# Designing a minibinder against a staphylococcal sortase-domain protein

Our target was a sortase domain-containing protein from Staphylococcus aureus: MCIRDSHNTILYGHHVGDNTMFDVLEDYLKQSFYEKHKIIEFDNKYGKYQLQVFSAYKTTTKDNYIRTDFENDQDYQQFLDETKRKSVINSDVNVTVKDKIMTLSTCEDAYSETTKRIVVVAKIIKVS

We began with this 71-residue minibinder: RPPRRRHWFYAVFLAEDEDDDDRIRLFGFDFEADMDPDDFEAIERRFEELYRRMRRQFGGRGRFSFFFARP

Predicted starting complex, target first:
């Protein structure tokens, strides 16, 4: 697995002057966009995956969304529940503690007083 | 002074197909480097090299973003 054996693989995108690069994450905050893009295709040298998006939300750097490993299933379940609760989109994707997830986040701008982050979370399914 | 550590880095490119607005694709590349995972400028320079290679493969089409995983 390209992303080691963590429950949550977190990818941070840089927020630089090309706004079109971050428009996709922001678009996921709209239900209509999510309905047309429930699956993100993900390919690497290890195979092909489907990222089944189940949560999209805005938050701040003070939110503890950057957790990658958990003490036990109860801890992970609480994190999954909170992730679903924060979402502004409704999804019927079934996510359990047996699943691994991927988190796509805009990166913190060290020189900005704004702490807004766009976070998109998906269940990882290997297809080949 | 601690020994130099090699770190795993993971770059992900977003490619948009101009002919299919419903398709969102990510391509992941992992690599091992003696590079500080908190040195975003070094990571960005490495990503720009990969970006130019990927853009050539797509014939100059698509938009690319990068993401990386923290070790």
């Amino acid at each position: 697995m390209c992303i080691r054996d963590s429950h949550n693989t977190i990818l941070y995108g840089h927020h630089v002057g090309d706004n079109t690069m971050f428009d996709v994450l922001e678009d996921y905050l709209k239900q209509s966009f999510y309905e047309k893009h429930k699956i993100i295709e993900f390919d690497n040298k290890y195979g092909k995956y489907q990222l089944q998006v189940f949560s999209a939300y805005k938050t701040t750097t003070k939110d503890n969304y950057i957790r990658t490993d958990f003490e036990n299933d109860q801890d992970y379940q609480q994190f999954l529940d909170e992730t679903k609760r924060k979402s502004v989109i409704n999804s019927d994707v079934n996510v359990t503690v047996k699943d691994k997830i991927m988190t796509l986040s805009t990166c913190e701008d060290a020189y900005s007083e704004t702490t807004k982050r766009i976070v998109v979370v998906a269940k990882i399914i290997k297809v080949s | 002074r601690p020994p130099r550590r090699r770190h795993w880095f993971y770059a992900v490119f977003l490619a948009e197909d101009e002919d299919d607005d419903d398709r969102i694709r990510l391509f992941g590349f992992d690599f091992e480097a003696d590079m500080d995972p908190d040195d975003f400028e070094a990571i960005e320079r490495r990503f720009e090299e990969l970006y130019r290679r990927m853009r050539r493969q797509f014939g100059g089409r698509g938009r690319f973003s990068f993401f990386f995983a923290r070790p």

Let's look at the site. In the starting model, the binder's second strand made backbone hydrogen bonds with target E41 and D43, and its third strand with target Y12. Binder Y10 and V12, on the first strand, lay against the target's hydrophobic L11 and F42.

All structures and binding effects here were computed rather than measured. Each trial mutated the parent, meaning the best binder so far.

## The paired strands

Trial 1 combined F27M, D30N and A69E. F27 had rested on target D43, D30 had made a salt bridge to target K45 and a hydrogen bond to Y46, and A69 had grazed target I10 and L11. Predicted binding was reduced. The binder could not be placed reliably, leaving no contacts to explain why.

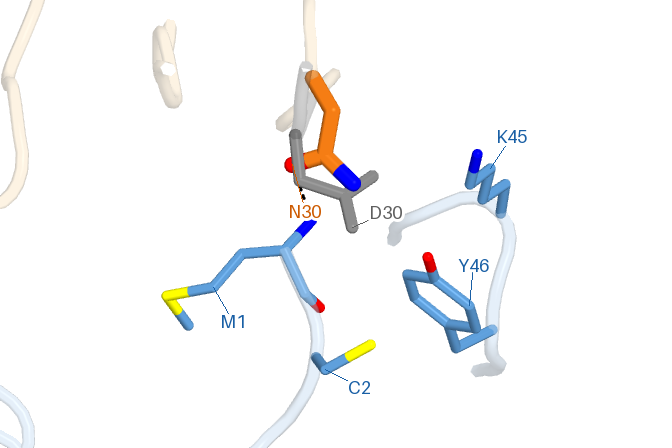
D30N near target K45 and Y46, with the old side chain gray, the new one orange and target residues blue. In every panel, a dashed line is a polar contact in that particular model; the description keeps to bonds found in a majority of the models.

Trial 2 made F64Y, F66L and F68L on the third strand. F64 had no stable partner, F66 had skimmed target Y12 through H14, and F68 had bonded to target Y12's backbone and leaned on H14. The set was predicted to be neutral. L68 kept those contacts, while L66 gained a backbone bond to target H14 and packed against V16. Apparently neither position required a ring in this parent.

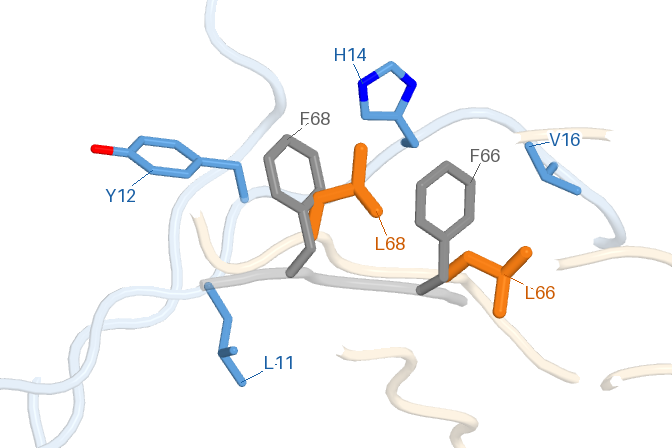
F68L and F66L beside target Y12, H14 and V16.

Trial 3 tried W8R, D30P and F68Y. W8 had no lasting contact, D30 had held target K45 and Y46, and F68 had met target Y12 and H14. Predicted binding was unchanged. Y68 added packing on target Y12, and P30 merely rested on target K45, suggesting that the salt bridge was dispensable.

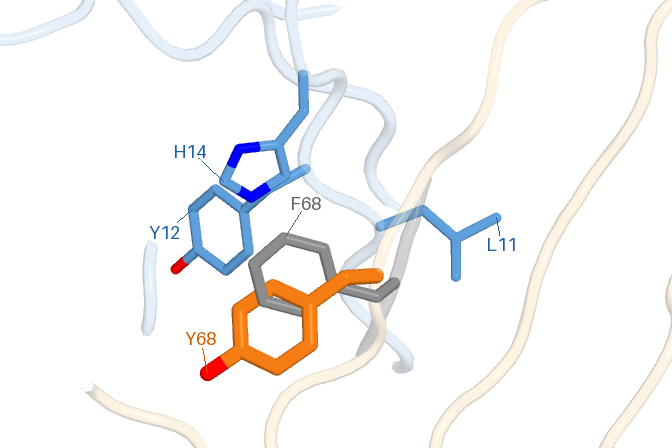
F68Y beside target L11, Y12 and H14.

Trial 4 repeated F68Y, beside target Y12 and H14, with G62S and F64I at positions lacking steady contacts. The predicted effect was neutral. Tyrosine again packed against target Y12, with no evident benefit.

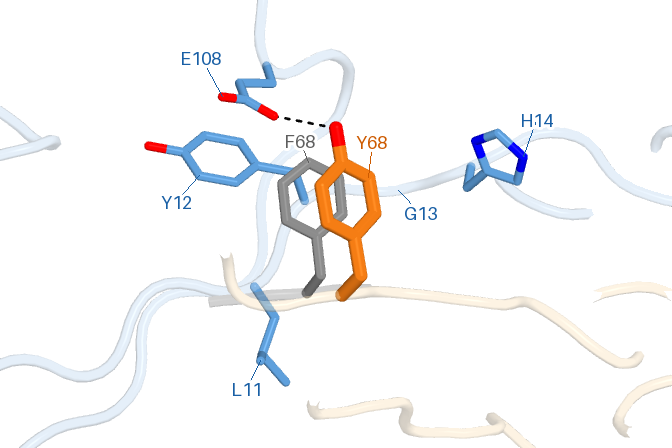
F68Y with target Y12, H14 and E108.

Trial 5 brought together R23Y, D30N and R63G. R23 and D30 had formed salt bridges with target E41 and K45, respectively, and R63 had touched target T20. The combination was predicted to be deleterious, and no dependable complex emerged. D30N had now appeared in two such setbacks, but never alone, so we couldn't assign it the blame.

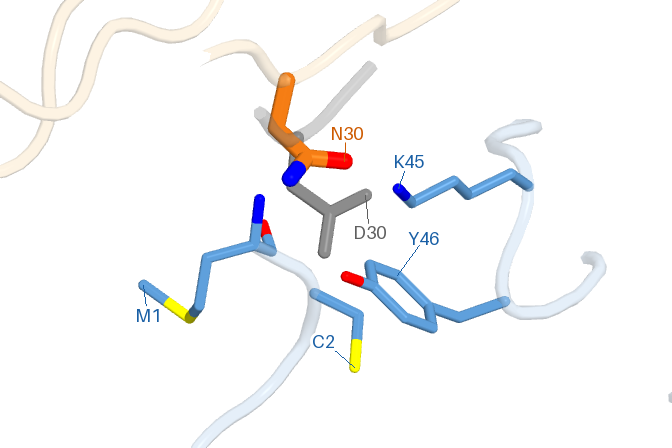
D30N with target M1, K45 and Y46.

Trial 6 changed the second strand with I24V, F27R and G28Y. I24 had nestled among target Y28, F33, H37 and I40, while F27 had touched target D43 and G28 had bonded to its backbone. These mutations were expected to hurt. The binder's placement became uncertain; perhaps reshaping this strand disturbed its pairing.

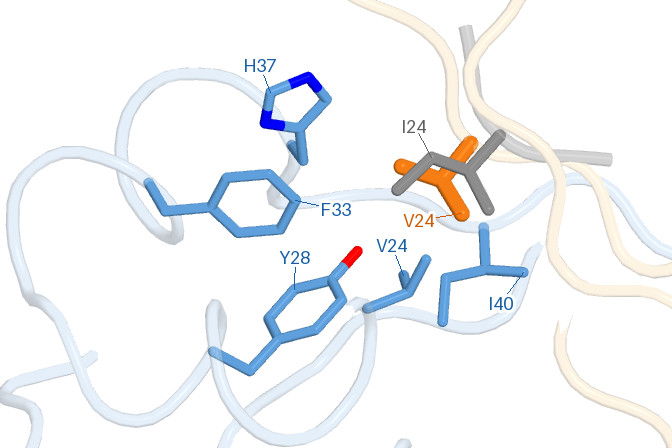
I24V among target Y28, F33, H37 and I40.

Trial 7 was D30E alone, lengthening the acid that met target K45 and Y46. Predicted binding stayed about the same. Glutamate preserved those interactions and reached target M1, so there seemed to be room for it. The starting design remained the parent.

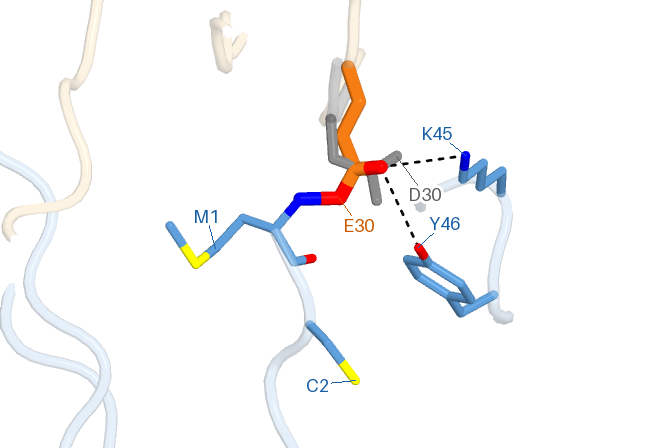
D30E near target M1, K45 and Y46.

## The hydrophobic patch and its neighbours

Trial 8 introduced V12F, D21P and S65Q. V12 had sat on target L11 and F42, D21 in a loop had brushed target H37, and S65 had touched target M21. Predicted binding was greatly improved, and this became the parent.

The binder shifted. F12 covered target L11 and F42 and reached M1, P21's backbone hydrogen-bonded to target H37, and Q65 lightly met target G13 and F22. Binder L26 also gained contact with target L11. A larger ring plausibly buried the patch better, and proline may have steadied the loop, but no mutation was tested separately.

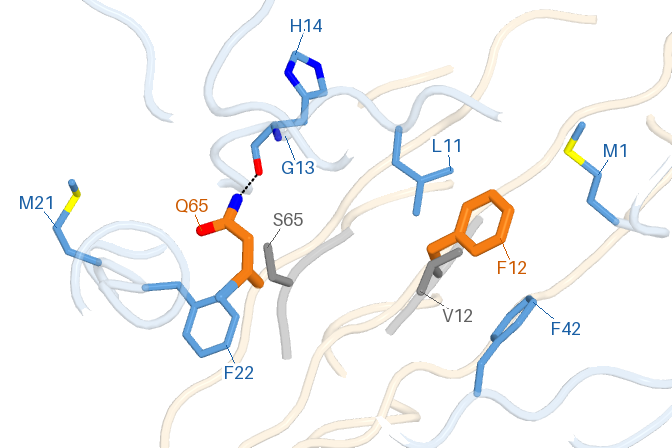
S65Q and V12F with target L11, M21, F22 and F42.

Trial 9 made R25T, L26M and E48N. R25 had formed a salt bridge with target D43, L26 had packed against target L11 and F42, and E48, on the helix, had touched target G17. The set was predicted to be strongly deleterious. T25 lost the salt bridge, although M26 reached target M102 and N48 hydrogen-bonded to target G17. New contacts, you see, did not guarantee a better prediction.

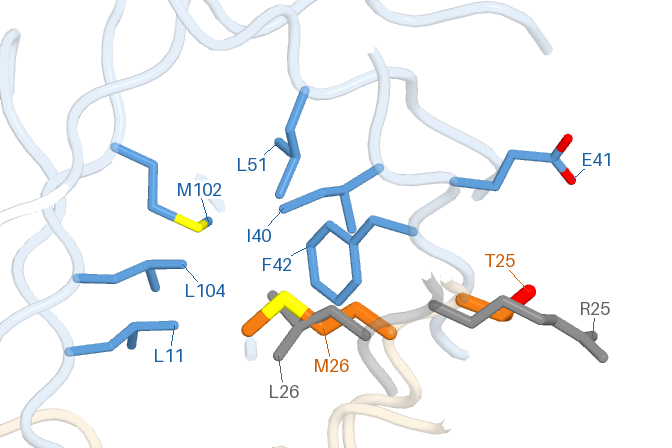
L26M and R25T near target L11, E41, F42 and M102.

## Around target H14 and V16

Trial 10 combined F29W, Y51L and F66S. F29 had no regular partner, while helix residue Y51 and strand residue F66 had both lain against target V16. Predicted binding fell sharply. S66 kept its backbone bond to target H14 but lost V16, and the second strand's backbone bonds to target D43 disappeared. Serine may have been too small and polar to cover the valine.

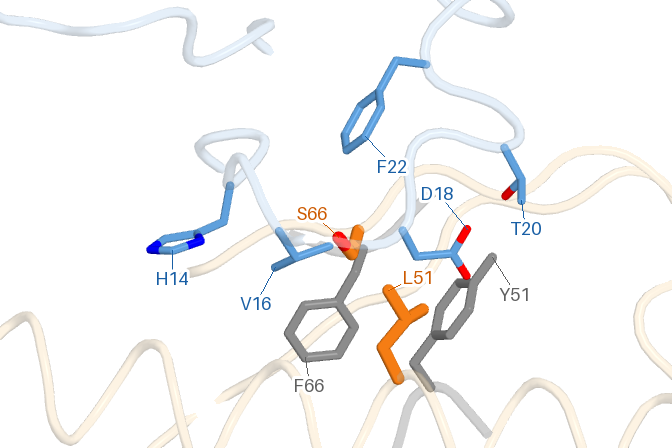
F66S and Y51L around target H14 and V16.

Trial 11 isolated F68H, where phenylalanine had packed against target H14 and paired with Y12's backbone. It was expected to hurt considerably. Histidine kept those contacts and even hydrogen-bonded to target H14, but binder L26 lost target L11, and binder F12 and D30 lost packing on target M1. Since leucine and tyrosine had been tolerated in the earlier parent, this position may prefer more nonpolar surface than histidine offers.

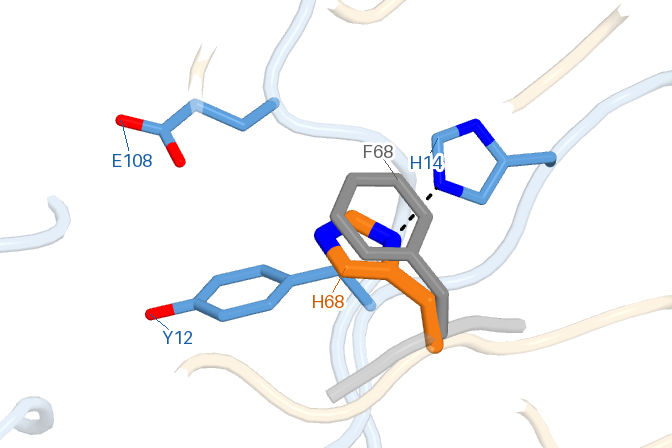
F68H beside target Y12, H14 and E108.

## The strand faces near target L11 and L25

Trial 12 tried L26H, Q65I and F67Y. L26 had covered target L11 and F42, Q65 had grazed target G13 and F22, and F67 had fitted against target L11, Y12, G13, L25 and L104. Predicted binding was greatly reduced, with no trustworthy bound arrangement. One possible reason was the cost of burying polar groups at positions 26 and 67.

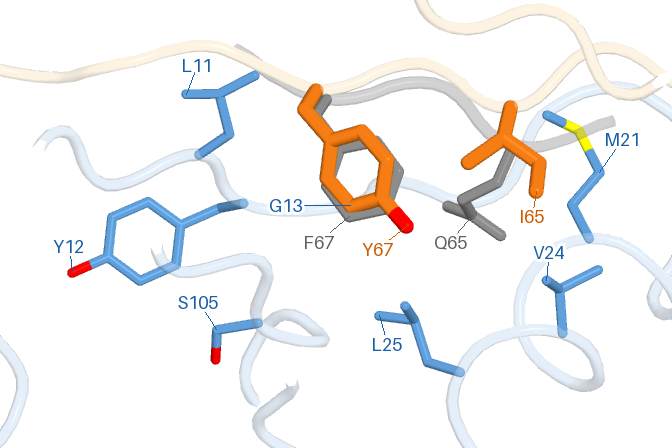
F67Y and Q65I near target L11, Y12, G13 and L25.

Trial 13 joined two helix mutations, E44S and R55H, with Q65L. E44 had skimmed target H14, R55 had made a salt bridge to target D18, and Q65 had lightly touched target G13 and F22. The predicted effect was strongly deleterious. L65 packed against target M21, D23 and L25, but H55 lost the salt bridge and binder L26 left target L11. Either loss might have outweighed the new packing.

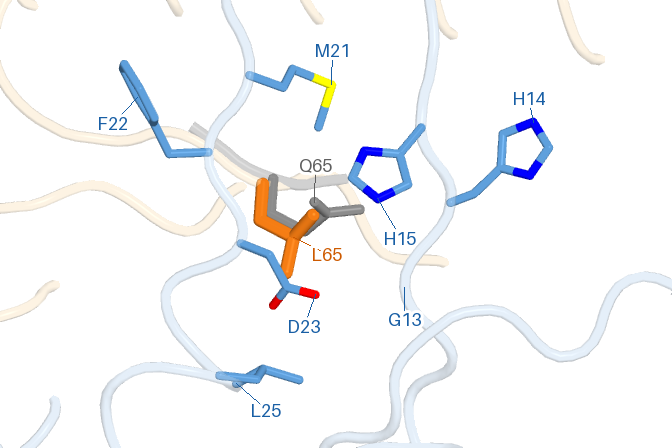
Q65L with target M21, F22, D23 and L25.

Trial 14 made L26I, R63Y and F66N. L26 had touched target L11 and F42; R63 had met target F22 and V24 and paired with D27's charge; F66 had held target H14 and V16. Predicted binding was reduced. The binder moved, the D27 salt bridge vanished, N66 had no stable partner, and neither I26 nor binder F67 packed on target L11. Poorer hydrophobic coverage probably contributed.

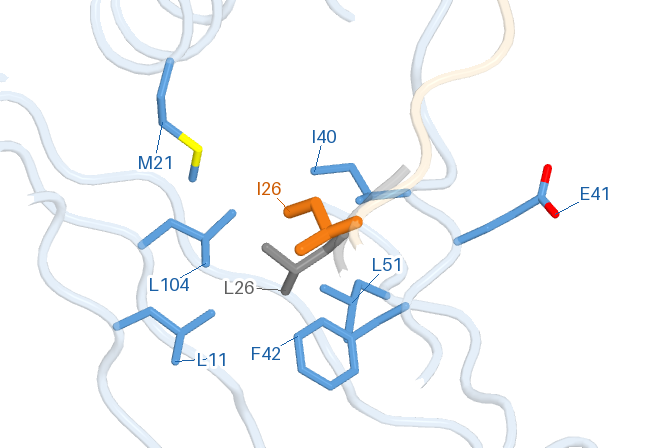
L26I among target L11, I40 and F42.

## The flanks of the interface

Trial 15 was E48R, reversing a charge on the helix where it had touched target G17. This was expected to hurt substantially. Arginine packed against target V16 instead, which hardly explained so large an effect. Together with E48N earlier, it suggested a preference for the acid.

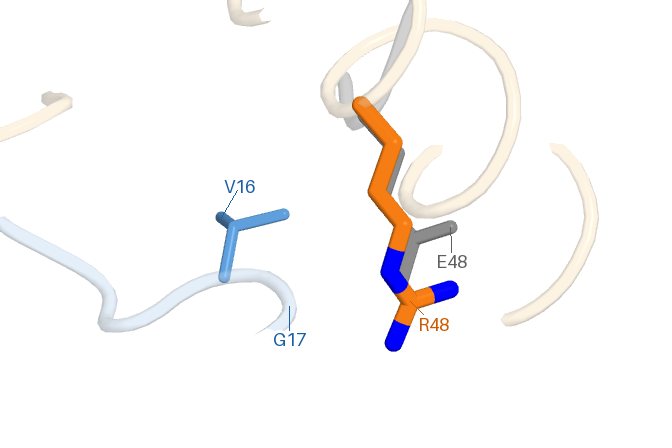
E48R beside target V16 and G17.

Trial 16 combined Y10R, F66I and F68Y, whose original side chains had rested on target M1, V16 and H14, respectively. Predicted binding dropped steeply. All that packing was lost, as were the backbone bonds to target D43, though R10 hydrogen-bonded to target M1. Unlike leucine earlier, isoleucine at 66 missed target V16, hinting that shape mattered alongside hydrophobicity.

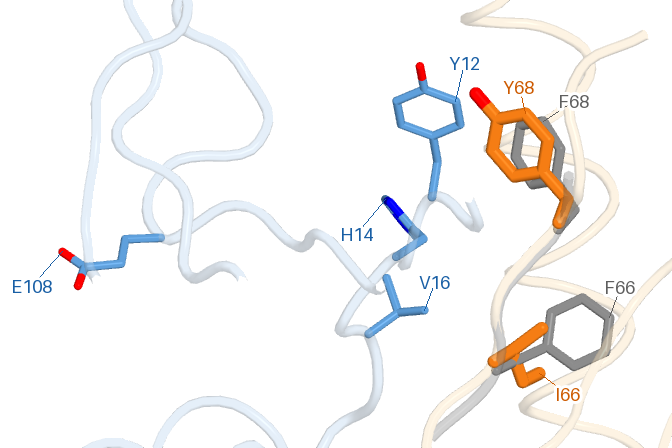
F66I and F68Y near target Y12, H14 and V16.

Trial 17 introduced I24L, D30E and R70K. I24 had packed against target V24, H37 and I40; D30 had contacted target M1, K45 and Y46; R70 had brushed target I10 and Y12. The trio was predicted to be highly deleterious. L24 traded target V24 for Y28, and the backbone bonds to target D43 were lost again. Even conservative substitutions could apparently unsettle the strand pairing.

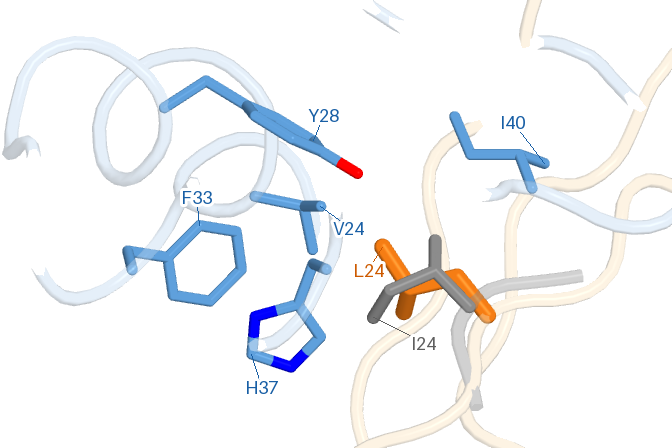
I24L among target V24, Y28, H37 and I40.

Trial 18 made E16Q, removing a charge from a first-strand residue that had grazed target V24 and F33. It was predicted to be beneficial and was carried forward. Q16 touched those residues and target H37 only lightly. Elsewhere, binder D30 regained its salt bridge with target K45 and binder F64's backbone bonded to target N19, while binder R25 lost its salt bridge to target D43. A neutral amide may have been easier to accommodate beside this largely nonpolar surface.

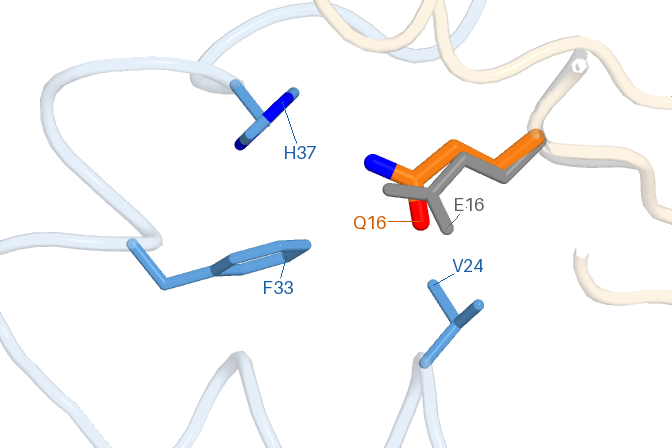
E16Q beside target V24, F33 and H37.

## The whole interface

The best design carried V12F, E16Q, D21P and S65Q, and its predicted binding was greatly improved over the start: RPPRRRHWFYAFFLAQDEDDPDRIRLFGFDFEADMDPDDFEAIERRFEELYRRMRRQFGGRGRFQFFFARP

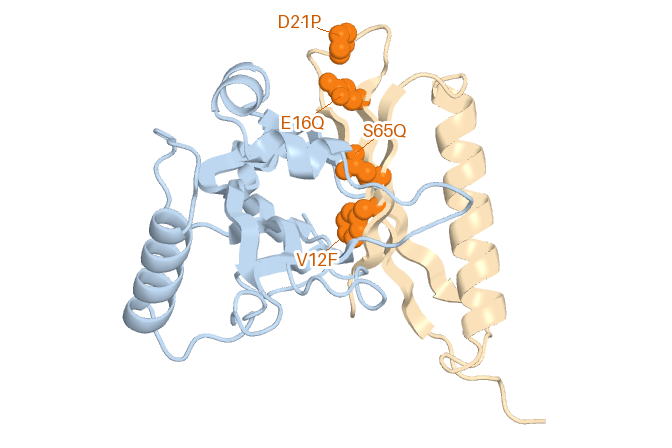
The final complex, with the target pale blue, the binder pale orange and side chains that differ from the start as orange spheres.

So what did the predictions favor? They favored backbone pairing along two strands: binder I24, L26 and G28 with target E41 and D43, and binder F66 and F68 with target H14 and Y12. They favored hydrophobic side chains at binder 12, 26 and 67 around target L11, isoleucine at 24 against target V24 and I40, and nonpolar bulk at 66 and 68 covering target V16 and H14.

Around the edges, single mutations supported glutamine over glutamate at binder 16, and glutamate over arginine at 48. Binder F12, P21 and Q65 earned their places only as a group, and the case for binder R63 opposite target D27 also rested on combined mutations.

The predictions argued against histidine at 68 and, less directly, against polar replacements at 26, 66 and 67. They also disfavored designs that gave up the backbone pairing with target D43, even when new contacts appeared elsewhere.